# Side-chain choices in a minibinder against isopentenyl-diphosphate delta-isomerase

How can a small helical protein match a surface where leucines and aromatic rings lie among acids, amides and exposed backbone? Covering nonpolar groups is generally favorable, but polar groups stripped of water need new partners. This site on isopentenyl-diphosphate delta-isomerase from Bacteroidales poses that problem to a 79-residue minibinder.

Target sequence: MENIATVSHEDQITGYAQKLLVHQQGLLHRAFSVVIFNSAGEILMQKRAATKYHSGGLWTNTCCSHLVEGKDMENYMHERLKHEMGFDCELQFAFSFHYTANFDNGLIENEIDHVYTGKWNGTPLPDPSEADDYRWATLDEIKAEMKNSPDSFTYWFKEIIFRLSSL

Starting binder: MTVEEGIERVVRLIAPSERERFRQAMRNIARKYGPEAADEIVELLQFIERQLLEHRARGATPEERADVAFERLHIIFGR

Folding the sequences together gives this model.
């Protein structure tokens, strides 16, 4: 499997390590998240396929991934967007943030997430191995749904929506 | 051990209703990364199996153990 880019607290790439090791040792690593808006200002969500926190899929941002060894991050974001959702568009950096989660199960999340936004008005074609469904919703609708059903959304998507709301 | 043998060790510990979904998820991962990743995928499956045995020993139901297995995949691959 592909090695994940590890980073310093200053967000400089320091090396590459296996996904299992990164999460077992809580190594600080880089991820990216893509958030696509349409012209109506709605955000494109995906419903994650079979690999999820609970029964039923969790809703999350348009696509995301760890940064992997041998990939330029900008090119890889476009590659992943095309693979997961069946389209591509121009992307712009919005912000980055650091978060951690200790799962008390021998796994730790410790990452710097780079959030990129884009504009697109089509109908996505989700890859069934990555996503079971998609939906367009406004930021306010998503915030209301997260308040009412927080367990239906990925942890990092809740962080992203909180930060988007604060800009 | 093979990827398929590792998959079967995990699915025997989860609810029957979830077994094919877990097999399909792992076969999709194995197909995505190819035969070069087989040892690493087996290591992951062995980690999950050990986790499920620990949860069973603590009284987790087969349905709760399925949730554990998918949660591990989500944390590792789902970002």
């Amino acid at each position: 499997m592909e090695n994940i880019a590890t980073v310093s607290h200053e967000d400089q790439i320091t090396g590459y390590a296996q996904k299992l090791l990164v999460h077992q040792q809580g190594l600080l690593h880089r991820a990216f998240s893509v958030v696509i808006f349409n012209s109506a200002g709605e955000i494109l969500m995906q419903k994650r396929a079979a690999t999820k926190y609970h029964s039923g899929g969790l809703w999350t941002n348009t696509c995301c991934s760890h940064l992997v060894e041998g990939k330029d991050m900008e090119n890889y974001m476009h590659e992943r967007l095309k693979h997961e959702m069946g389209f591509d568009c121009e992307l712009q950096f919005a912000f980055s943030f650091h978060y951690t989660a200790n799962f008390d199960n021998g796994l730790i999340e410790n990452e710097i997430d780079h959030v990129y936004t884009g504009k697109w008005n089509g109908t996505p074609l989700p890859d069934p191995s990555e996503a079971d469904d998609y939906r367009w919703a406004t930021l306010d609708e998503i915030k209301a749904e997260m308040k009412n059903s927080p367990d239906s959304f990925t942890y990092w998507f809740k962080e992203i929506i909180f930060r988007l709301s604060s800009l | 051990m093979t990827v398929e043998e590792g998959i079967e060790r995990v699915v025997r510990l989860i609810a029957p209703s979830e077994r094919e979904r877990f097999r399909q998820a792992m076969r999709n991962i194995a197909r995505k990364y190819g035969p070069e990743a087989a040892d690493e995928i087996v290591e992951l499956l062995q980690f999950i199996e050990r986790q499920l045995l620990e949860h069973r020993a603590r009284g987790a139901t087969p349905e709760e153990r399925a949730d554990v297995a998918f949660e591990r995949l989500h944390i590792i691959f789902g970002r």

Nothing here is measured; every structure and outcome is a prediction. Each trial alters the parent, meaning the best design so far. Residues belong to the binder unless assigned to the target.

## Trial 1: p.Gln51Tyr, p.His74Trp

What do larger, aromatic side chains in helices 3 and 4 do?

They are predicted to be strongly deleterious and are dropped. In the parent, Gln51 hydrogen-bonds to the backbone of target Asn105, and His74 grazes target Trp156. The variant cannot be placed reliably, so crowding by either ring is only a guess.

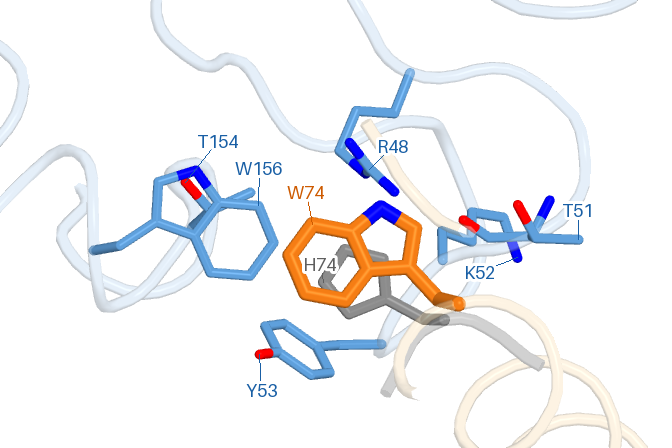
p.His74Trp, overlaid on the parent's pose near target Tyr53 and Trp156, with the old side chain gray, the new one orange and target residues blue. In every panel, a dashed line is a polar contact in that particular model; the text goes by what most predictions agree on, which may be fewer bonds.

## Trial 2: p.Glu18Lys, p.Arg56Lys, p.Arg72Ile

How do lysines in helices 2 and 3 fare alongside an isoleucine in helix 4?

The modelled interface improves greatly, and this variant becomes the parent. Positions 18 and 56 make no lasting target contact before or after. Ile72 lies against target Asn105 and Leu107, as arginine does, but brings no charge to the leucine, making it the likeliest contributor. Phe47 gains contact with target Gln24 and Gly106, and Leu44 with target Leu20, although Gln51 and Ile75 lose their original hydrogen bonds.

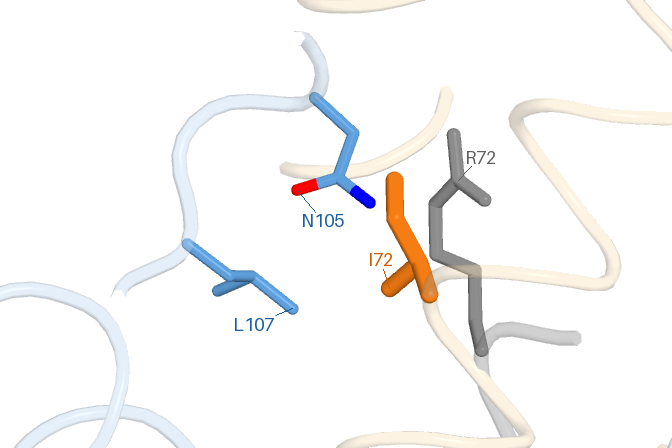
p.Arg72Ile beside target Asn105 and Leu107.

## Trial 3: p.Tyr33Ile, p.Phe47Asn, p.Phe77Asp

What follows when helices 2, 3 and 4 each exchange an aromatic residue?

By the model, the variant is far less likely to bind, so the parent stays. Tyr33 rests on target Met1, Phe77 on target Met1 and Tyr53, and Phe47 spans target Leu20 and Leu107. No dependable arrangement emerges for the variant, but small polar groups presumably cover these surfaces poorly.

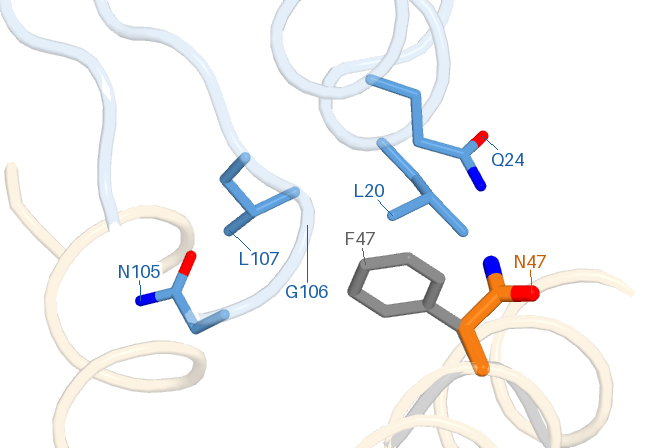
p.Phe47Asn, overlaid on the parent's pose near target Leu20, Gln24 and Leu107.

## Trial 4: p.Ile29Val, p.Ala37Phe, p.Leu44Phe

Does resizing nonpolar side chains in helices 2 and 3 matter?

The variant is expected to be a weaker binder and is set aside. Phe37 sits more fully against target Met1 than alanine does, and Phe44 keeps leucine's contact with target Leu20. The shorter Val29, however, loses target Tyr53, a loss that extra bulk elsewhere may not repay.

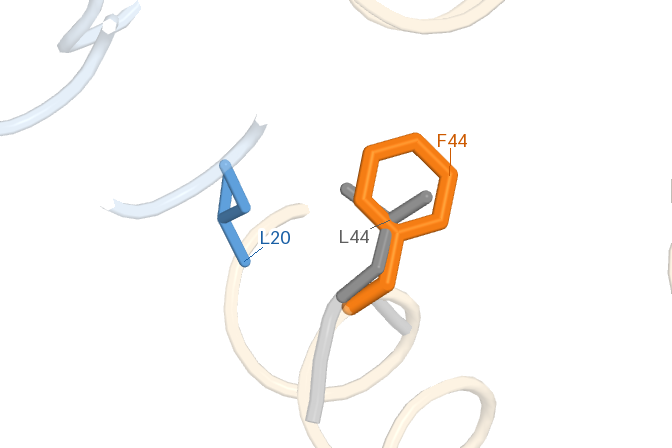
p.Leu44Phe beside target Leu20.

## Trial 5: p.Asn28Glu, p.Glu40Trp

What comes of glutamate in helix 2 and tryptophan in helix 3?

The pair is predicted to destabilize the complex severely and is discarded. Position 28 goes from no regular contact to brushing target Thr51 and Tyr53. Trp40 still touches target Met1 and hydrogen-bonds to target Gln18, but lacks glutamate's bond to the backbone of that methionine, a plausible cost.

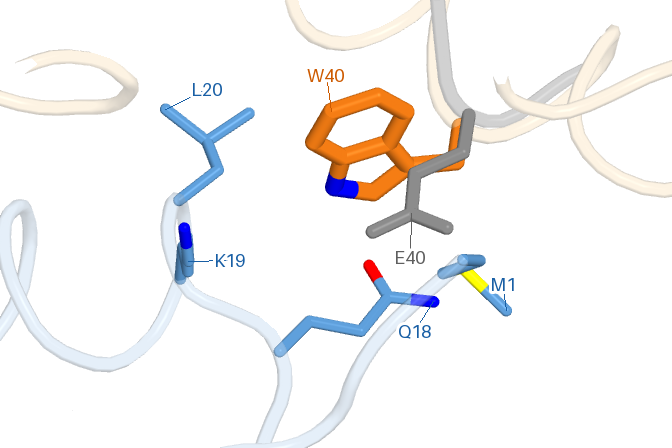
p.Glu40Trp with target Met1 and Gln18.

## Trial 6: p.Glu71Asp, p.Ile75Val, p.Ile76Trp

How does helix 4 respond to two shorter side chains and a larger one?

The modelled interface deteriorates sharply, leaving the parent in place. Position 71 switches its hydrogen bond from target Asn105 to target His54, while Val75 keeps isoleucine's partners. Trp76 gives up target His23 and Leu107 for target Met1, which Phe77 now loses. The large ring may be displacing its neighbor.

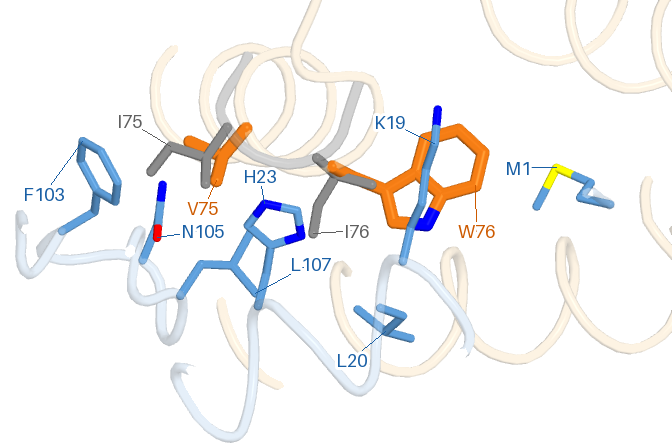
p.Ile76Trp and p.Ile75Val among target Met1, Leu20, His23 and Leu107.

## Trial 7: p.Arg21Thr, p.Glu40Leu

What if helices 2 and 3 each shed a charge?

The change is predicted to be deleterious and is not kept. Position 21 loses a glancing contact with target His54. Leu40 stays against target Met1 and Gln18, but its side chain cannot hydrogen-bond. As in trial 5, glutamate's bond to the target backbone seems to matter.

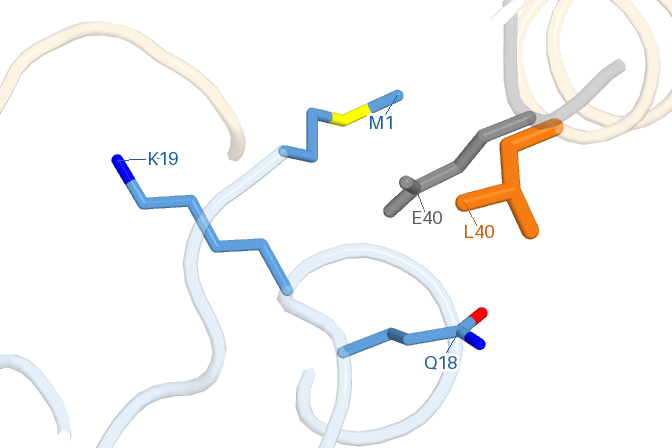
p.Glu40Leu near target Met1, Gln18 and Lys19.

## Trial 8: p.Asn28Tyr, p.His74Gln

What is the effect of tyrosine in helix 2 with glutamine in helix 4?

It is predicted to be neutral, and the parent is retained. Tyr28 adds contact with target Tyr53. Gln74 remains against target Ser55 and Trp156 but loses target His54 and the hydrogen bond to the serine. Gains and losses may cancel, or each may be small.

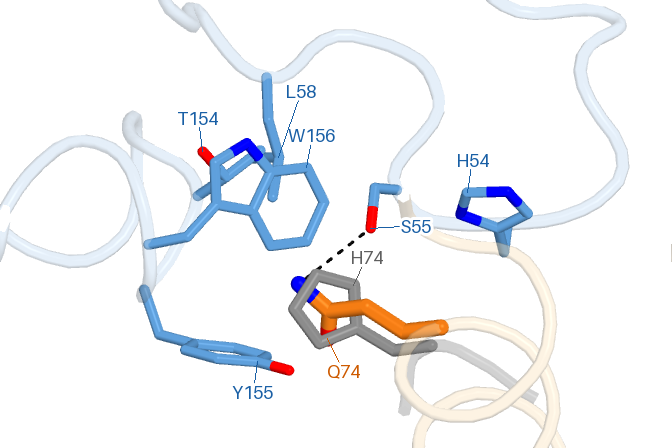
p.His74Gln near target His54, Ser55 and Trp156.

## Trial 9: p.Arg50Lys, p.Gln51Val, p.Arg79Gln

How do two substitutions in helix 3 combine with a C-terminal glutamine?

A much weaker binder is expected, so none is kept. Position 50 loses a faint touch on target Gln24, and position 51 its hydrogen bond to the backbone of target Gly106. Gln79 still meets target Ser65, His66 and Trp156, but lacks arginine's salt bridges to target Glu111 and Asp113 and its hydrogen bond to target Ser33. Leaving those acids unpaired is probably the main penalty.

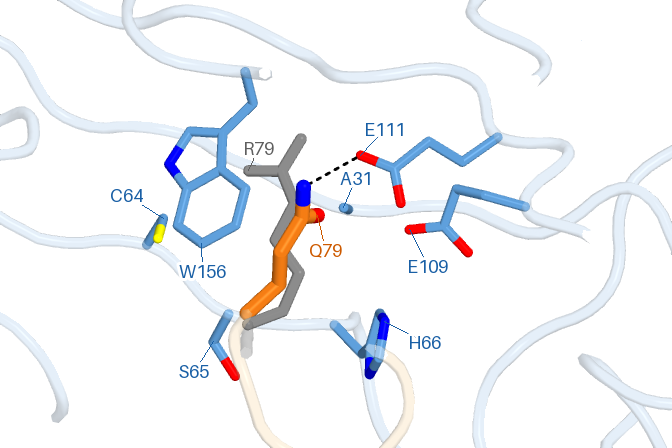
p.Arg79Gln among target Ser65, His66, Glu111 and Trp156.

## Trial 10: p.Ile14Met, p.His74Leu

What happens with methionine in a loop and leucine in helix 4?

The pair is predicted to be beneficial and enters the parent. Neither residue at position 14 engages the target consistently. Leu74 gives up histidine's hydrogen bond to target Ser55 but nestles against target Ser55, Tyr155 and Trp156. A medium-sized nonpolar group appears to suit this aromatic patch.

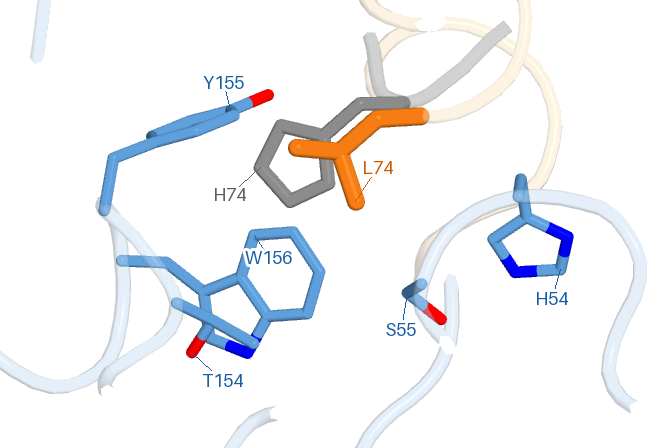
p.His74Leu with target Ser55, Tyr155 and Trp156.

## Trial 11: p.Ile72Val, p.Phe77Arg

How do valine and arginine fare in helix 4?

They are predicted to destabilize the complex greatly and are dropped. Val72 keeps target Asn105 and Leu107. Phe77 lies against target Met1, Tyr53 and His54, whereas Arg77 only skims target Arg48, a like charge. Losing the ring is the likelier cause, and Leu74 also slips from target Ser55 and Tyr155.

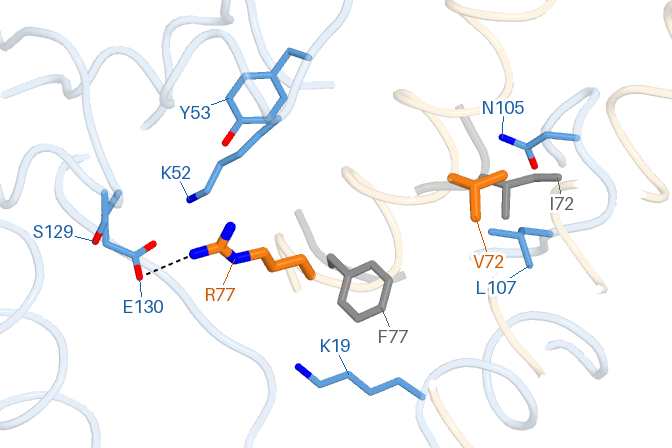
p.Phe77Arg and p.Ile72Val with target Tyr53, Asn105 and Leu107.

## Trial 12: p.Lys18Glu, p.Ile72Arg, p.Leu74His

What if three positions in helices 2 and 4 revert to their starting residues?

Binding becomes far less likely in the model, and the parent stands. Position 18 stays clear of the target. His74 regains its hydrogen bond to target Ser55 but leaves the aromatic patch. Arg72 keeps isoleucine's partners, yet Phe47 loses the contacts gained in trial 2. This supports nonpolar residues at 72 and 74 without separating their effects from that of position 18.

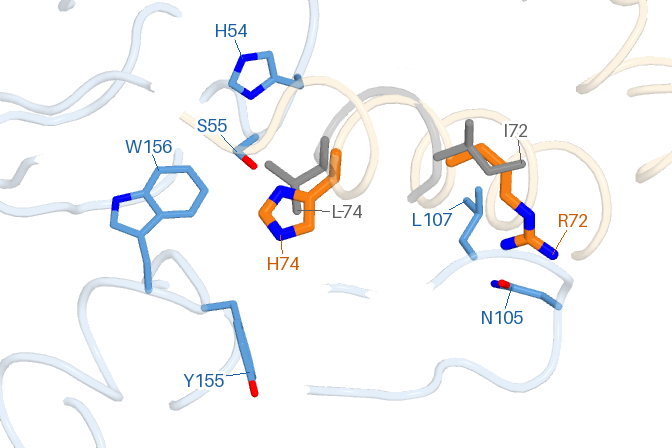
p.Leu74His and p.Ile72Arg with target Ser55, Asn105, Leu107 and Trp156.

## Trial 13: p.Glu43Asp, p.Leu44Ser, p.Phe77Tyr

What do smaller residues in helix 3 and an added hydroxyl in helix 4 bring?

The modelled interface is about as good as before, so the parent continues. Position 43 remains marginal, and Ser44 keeps little of leucine's contact with target Leu20. Tyr77 loses target His54 but holds target Met1 and Tyr53, suggesting that either ring serves. A new salt bridge from Arg79 to target Glu109 may offset some losses.

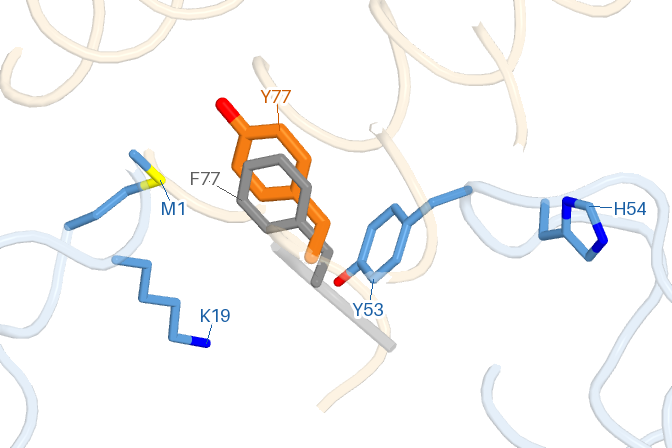
p.Phe77Tyr beside target Met1, Tyr53 and His54.

## Trial 14: p.Ile72Phe, p.Ile75Val, p.Phe77Asp

What results when helix 4 takes phenylalanine, valine and aspartate together?

The set is predicted to be highly deleterious and is rejected. In the parent, both isoleucines touch target Leu107, and Phe77 covers target Met1 and Tyr53. The variant's placement is too uncertain for contacts to explain the result, though Asp77, shared with trial 3, is a suspect.

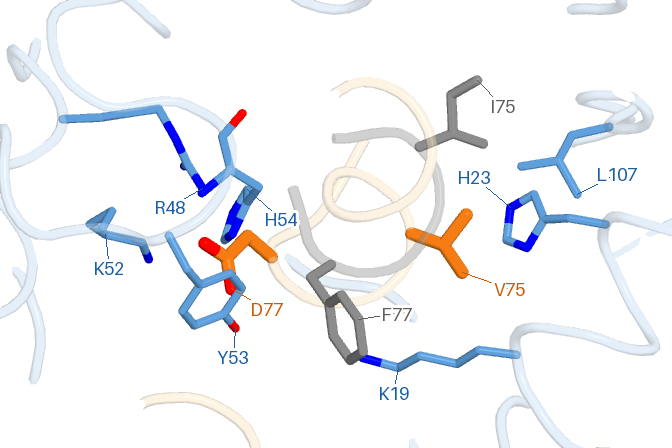
p.Ile75Val and p.Phe77Asp, overlaid on the parent's pose near target His23, Tyr53 and Leu107.

## Trial 15: p.Ala25Ile, p.Leu74Asp

How does isoleucine in helix 2 pair with aspartate in helix 4?

The result is expected to be a weaker binder and is not adopted. Ile25 contacts target Tyr53, as alanine does. Asp74 hydrogen-bonds to the side chain and backbone of target Ser55 but abandons target Tyr155 and Trp156. The new bonds apparently do not make up for lost packing and the cost of dehydrating a charge.

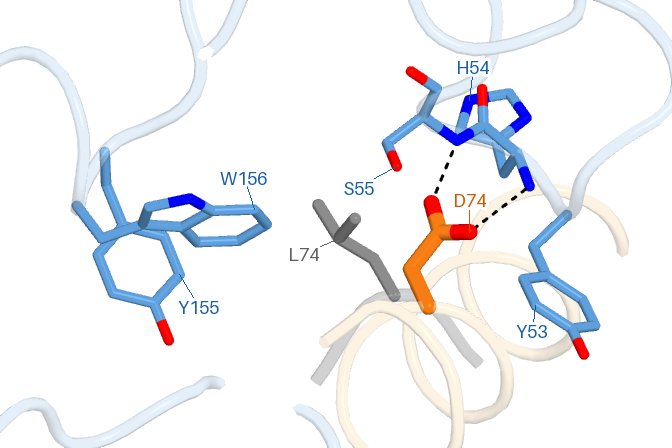
p.Leu74Asp near target His54, Ser55, Tyr155 and Trp156.

## The resulting design

The best design comes from trial 10 and carries p.Ile14Met, p.Glu18Lys, p.Arg56Lys, p.Arg72Ile and p.His74Leu. It is expected to be a much stronger binder than the starting design.

Final binder: MTVEEGIERVVRLMAPSKRERFRQAMRNIARKYGPEAADEIVELLQFIERQLLEHKARGATPEERADVAFEILLIIFGR

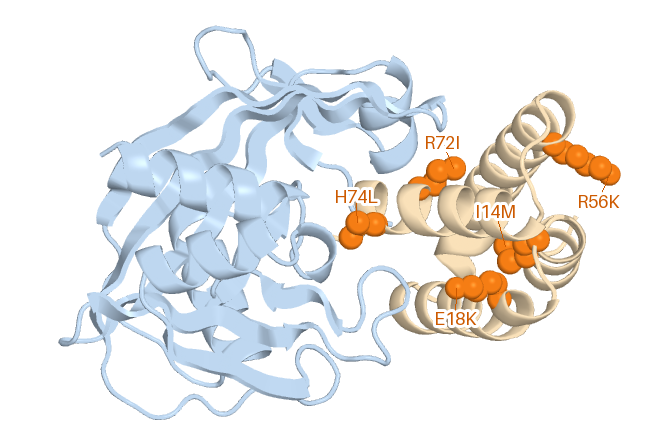
The whole final complex, with the target pale blue, the binder pale orange and side chains that differ from the start as orange spheres.

## What this target wants

Every trial combines substitutions, so preferences at single positions are inferences. The predictions favor a nonpolar face on helix 4: isoleucines at 72, 75 and 76 around target Leu107, leucine at 74 against target Tyr155 and Trp156, and phenylalanine or tyrosine at 77 against target Met1 and Tyr53. Phe47 extends this surface over target Leu20.

They also favor specific polar partners: Arg79 for target Glu111 and Asp113, Glu40 for the backbone of target Met1, and possibly Gln51 for the backbone of target Gly106.

The predictions argue against charge at 72, 74 or 77, tryptophan at 74 or 76, a small polar residue at 47, and giving up Glu40 or Arg79.